User: An arginine on one helix of my target, the 16S rRNA methyltransferase RsmD, meets both backbone and side chains of a 70-residue minibinder.

The target is: MRVVGGSLKGHALKSPASGAIRPTSDRLRETVFNILAHSYGNPVTDARVIDLFAGTGAMGIEALSRGAAFALLVDQGTEACALIRVNVTSLGLAGATRILKRDARKLGRAPETERFDLAFLDPPYNQGLVAPTLAALRGGAWLSTDALVVIEEAAQAEVAIPEGFAQIEQRCYGDTQVLFARITA

The starting binder is: QAADVEFSEELLEMFVRAYVQTKAAGLEPARIDYGGDPEFEAFYRQAERYARRNGLDFTDDDVAELLAQQ

Predicted starting complex, target first:
């Protein structure tokens, strides 16, 4: 898999052969970032990004390549966090990232100076993880006013968007759906 | 308690080689906040054993430095 656009376009992202970590496809990632650029006023530029269920770090790294200012890369797995470190370090992104080993459903409170403008949620499919993660993001004050949230799930999953978020649109790509939502006041 | 998880040699090799390259370049690795999670301590100790068996420059001092960076 590779960074598909921006200043790091074409650079490889390492992924173990074991298949324990499941990255978003290069094609889907390209599609999502094209939608952000063309339909959402390019919110990536200078954004502070939080990537929940980061895996290899592909979504957060793509955002940094395309001009995001900072990425917090969250994953519960030791193997994923170690792999994220390998990828961001080898790409020279260490100064623009932080890695948080934590259950995305139990984030706790954000530090008072930490707010994120753009969130990516790419959980394991069909495990009901979207709603509790959104609740944790809101409850811990992790998101800035009008933050945009991009959610990947299995196409057939019924994704409940909890109070505090409004779904803007849904797009389907084969067996995957992508939801765009905003935190509401 | 230390986790009983055994990490794959593929992951340990990728981590150790990337860390050695970062150190040789005088660069600082990305920070991980894991709140004293014993599984990460186990990961770094397995990485040190892998490095020792393979003649790579990742030592107990590097483990201590990484654990101190929380």

Reply: That is target Arg85. All structures and binding effects here are computational predictions, with no experimental measurement behind them. Each round edits the parent, meaning the best design so far, and is judged against it.

User: Binder Ile32, in a loop, rests against target Cys81, Arg85 and Ile99. What does I32D do?

Reply: It is predicted to bind worse. Asp32 forms a salt bridge with target Arg85 but gives up the packing, which suggests that a charge pair cannot replace nonpolar contact here.

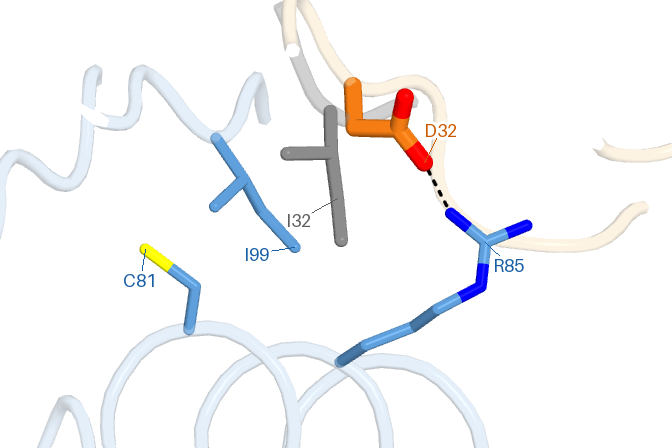
I32D, with the old side chain in gray, the new one in orange, and target Cys81, Arg85 and Ile99 in blue. Each close-up shows one of several predicted models, with close polar atoms joined by dashes; the text follows the consensus of the predictions, so the two can differ.

User: Leu11, on the binder's first helix, touches target Glu79. How does L11D fare?

Reply: Predicted binding is worse. Asp11 puts a negative charge beside that glutamate, probably causing repulsion, and binder Glu10 loses its contact with target Pro16 and its hydrogen bond to the target's Ala17 backbone.

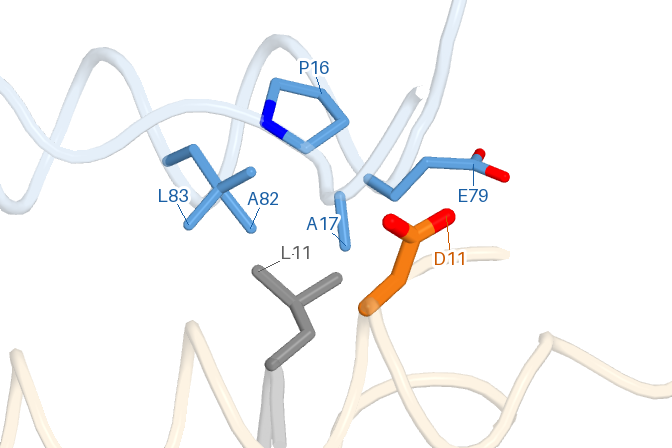
L11D with target Pro16, Ala17, Glu79, Ala82 and Leu83.

User: On the same helix, Phe15 only grazes target Arg85 and Val86. What about F15Y?

Reply: This design is predicted to bind better and becomes the parent. Tyr15 lies against target Ala82, Arg85 and Val86 and hydrogen-bonds to the arginine. The added hydroxyl may anchor the ring against the target helix.

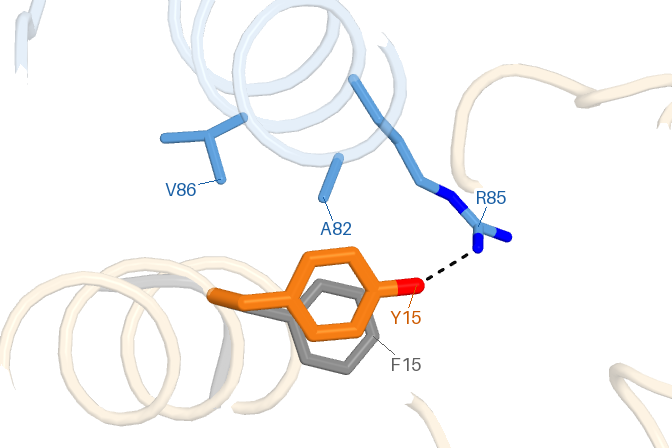
F15Y with target Ala82, Arg85 and Val86.

User: Binder loop residue Tyr34 leans on target Lys101. What happens with Y34Q?

Reply: It is predicted to bind worse. Gln34 still touches the lysine, but a ring may offer a broader surface for the lysine's hydrocarbon stem.

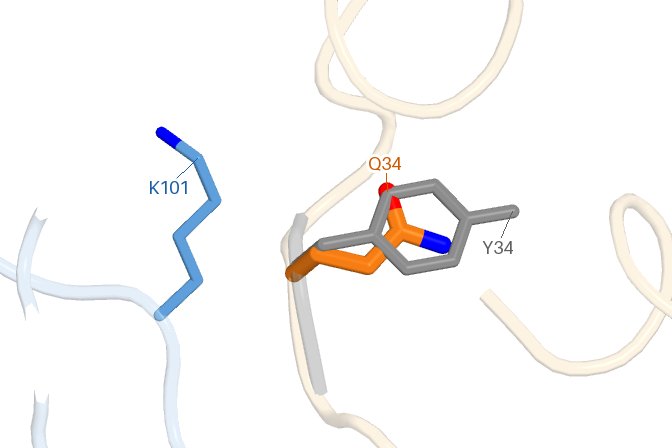
Y34Q beside target Lys101.

User: And Y34F, at that same lysine contact?

Reply: Predicted binding is about the same, so Tyr34 stays. Phe34 keeps the contact, though a salt bridge from binder Asp33 to target Arg98 is lost. Together, the two rounds suggest that the ring matters more than its hydroxyl.

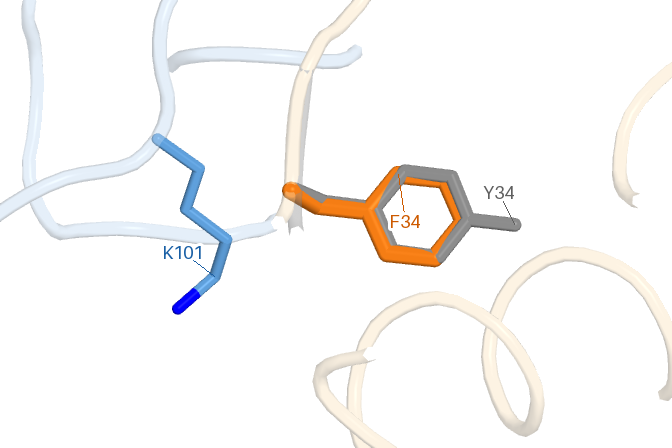
Y34F beside target Lys101.

User: Phe40, on the binder's second helix, contacts target Thr78, Cys81, Ala82 and Lys101. What does F40N give?

Reply: A design predicted to bind far worse. Asn40 retains only the lysine contact, and binder Tyr15 loses its hydrogen bond to target Arg85. A small polar group probably cannot fill the space the ring occupies.

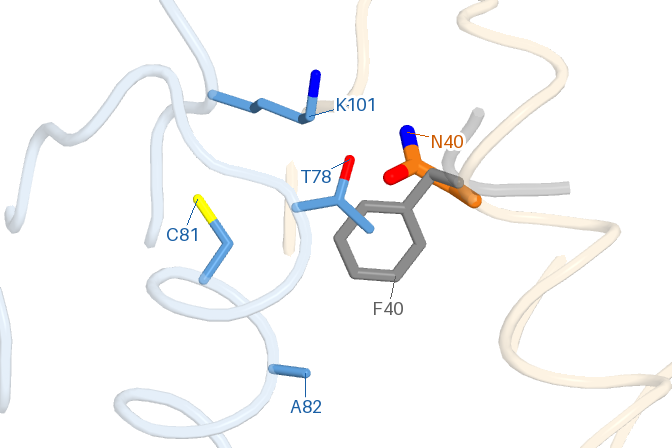
F40N with target Thr78, Cys81, Ala82 and Lys101.

User: Back at binder Ile32, against target Cys81, Arg85 and Ile99, how does I32F compare?

Reply: It is predicted to bind about as well, and the parent keeps Ile32. Phe32 holds those contacts and also reaches target Lys101, so the patch seems to accept a larger nonpolar group without rewarding it.

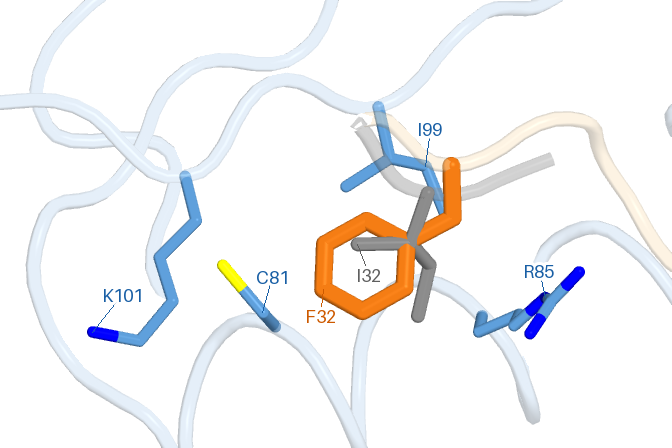
I32F with target Cys81, Arg85, Ile99 and Lys101.

User: What if F40L replaces the ring lying against target Thr78, Cys81, Ala82 and Lys101?

Reply: Binding is predicted to be worse. Leu40 merely brushes target Thr78. Being nonpolar appears insufficient here without the ring's reach and shape.

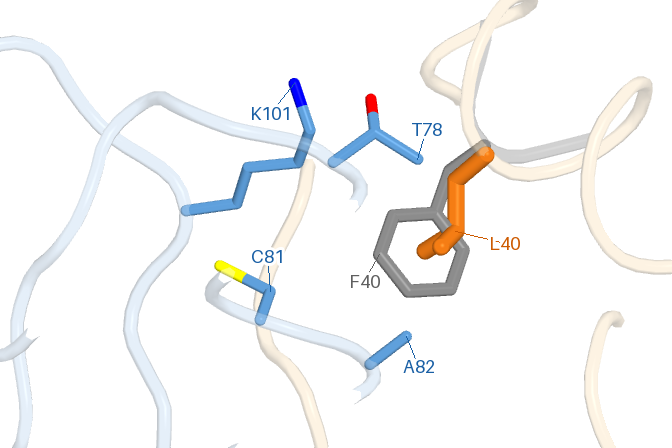
F40L with target Thr78, Cys81, Ala82 and Lys101.

User: Binder Tyr15 covers target Ala82, Arg85 and Val86, hydrogen-bonding to the arginine. What does Y15D change?

Reply: Predicted binding is essentially unchanged, so Tyr15 remains. Asp15 forms a salt bridge with target Arg85 and touches target Val86, while binder Ala30 loses its backbone hydrogen bond to that arginine. Gains and losses may cancel.

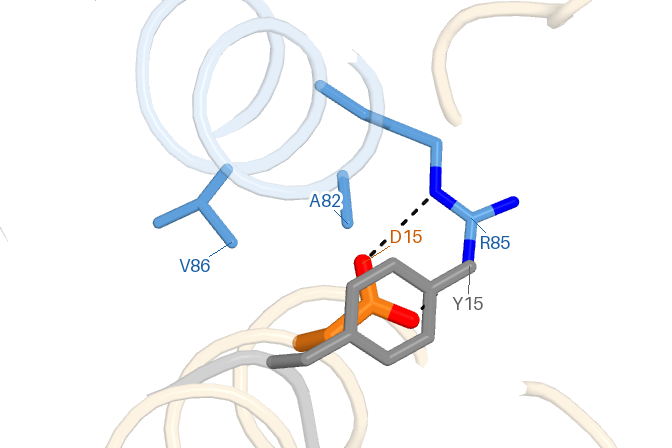
Y15D with target Ala82, Arg85 and Val86.

User: How about L11P, where the binder's leucine meets target Glu79?

Reply: That is predicted to bind worse. Pro11 still touches the glutamate, but packing is lost between binder Tyr15 and target Arg85, and between binder Asp37 and target Lys101. Proline may distort the helix and shift the binder.

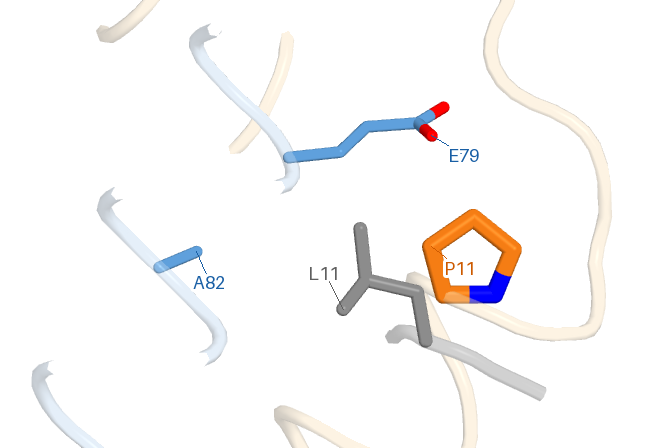
L11P with target Glu79 and Ala82.

User: And L11D at that Glu79 contact, now that the parent carries Tyr15?

Reply: The prediction is far worse binding. Asp11 gains a hydrogen bond to the target's Ala17 backbone but again sits near the negative glutamate, and binder Tyr15 loses its hold on target Arg85. Repulsion may dislodge the contact that F15Y adds.

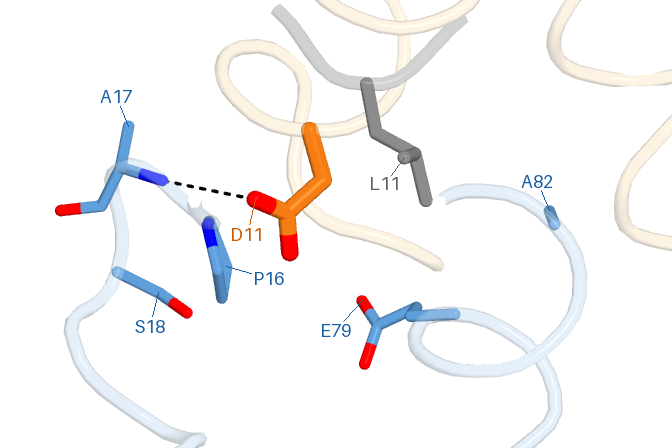
L11D with target Pro16, Ala17, Ser18, Glu79 and Ala82.

User: Tyr19, on the binder's first helix, has no lasting contact with the target. What does Y19M do?

Reply: It is predicted to bind better and is carried forward. Met19 itself only skims target Arg85, but binder Asp60 and Asp62 now form salt bridges with that arginine. Binder Asp33 switches from target Arg98 to Arg102, while binder Ile32 and Phe40 lose touch with target Cys81. The benefit looks indirect: removing the ring may let the acidic residues approach.

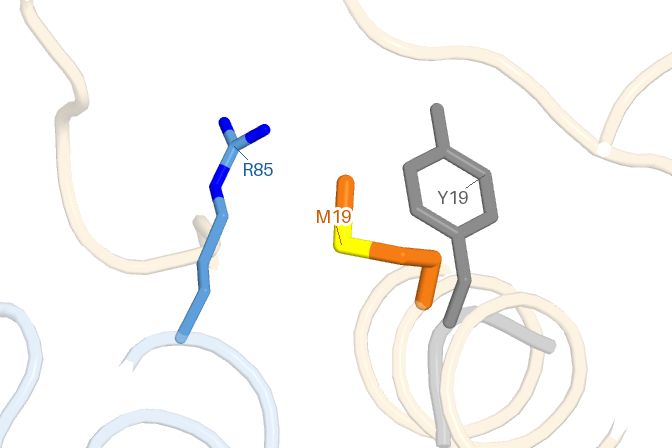
Y19M beside target Arg85.

User: In this parent, binder Ile32 touches target Arg85 and Ile99. How does I32E do?

Reply: It is predicted to bind far worse. Glu32 hardly reaches target Ile99, and the salt bridges from binder Asp33 and Asp62 disappear. As with aspartate, a charged group seems poorly suited to this packing position.

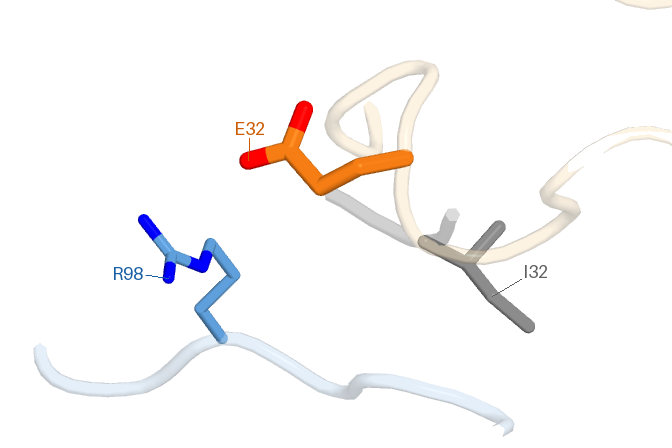
I32E with target Arg98, the old binder overlaid on the new pose.

User: Met14, on the binder's first helix, lies against target Lys14. What about M14L?

Reply: Predicted binding holds level, and the parent keeps Met14. Leucine makes the same contact, so either nonpolar side chain seems adequate.

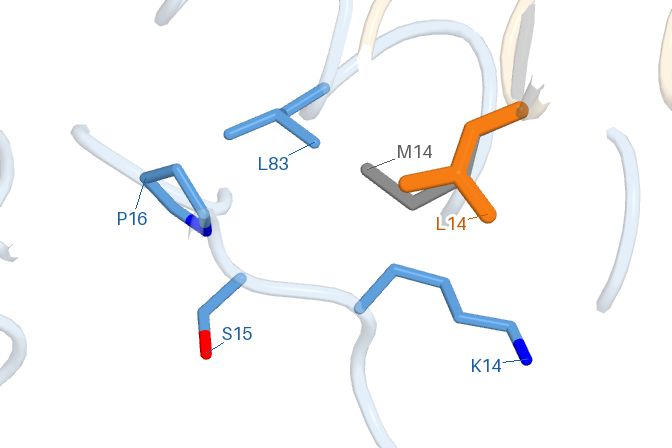
M14L with target Lys14, Ser15, Pro16 and Leu83.

User: Glu39, on the binder's second helix, touches and hydrogen-bonds to target Thr78. What follows from E39R?

Reply: It is predicted to bind about the same and is not kept. Arg39 touches the threonine without the hydrogen bond. At target Arg85, binder Tyr44 gains a hydrogen bond while binder Asp60 and Asp62 lose their salt bridges. The contacts do not clearly explain why these losses cost so little.

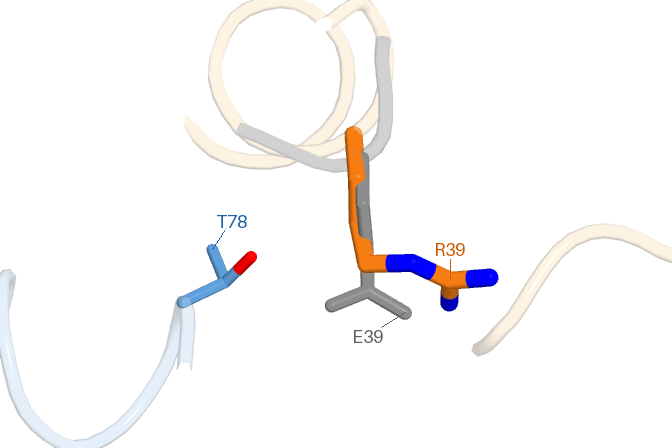
E39R beside target Thr78.

User: Which design comes out best overall?

Reply: The one carrying F15Y and Y19M, which has a confidently modelled interface and is predicted to bind far better than the start.

Its sequence is: QAADVEFSEELLEMYVRAMVQTKAAGLEPARIDYGGDPEFEAFYRQAERYARRNGLDFTDDDVAELLAQQ

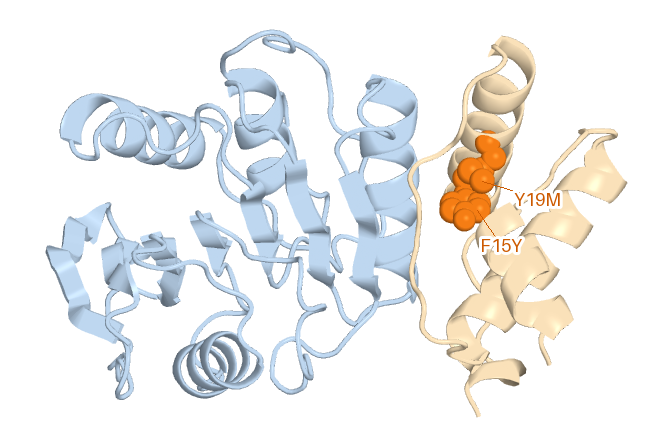
The final complex, with the target in pale blue, the binder in pale orange, and the side chains changed by F15Y and Y19M as orange spheres.

User: What does this target want from a binder?

Reply: The predictions favor surrounding target Arg85 with both packing and polar partners, each in its place. Binder position 15 suits a side chain that can bond to the arginine, with tyrosine and aspartate doing about equally well. Position 32 calls for a nonpolar one, isoleucine or phenylalanine. Methionine is favored over tyrosine at position 19, perhaps indirectly, although E39R suggests that the accompanying salt bridges to the arginine are dispensable.

Elsewhere on the binder, the predictions favor phenylalanine at 40, spanning target Thr78 and Lys101, an aromatic ring at 34 against that lysine, and leucine at 11 beside target Glu79. Binder positions 14 and 39 each tolerate the one alternative tried. The changes to avoid are acids at 32, aspartate or proline at 11, and loss of the ring at 34 or 40.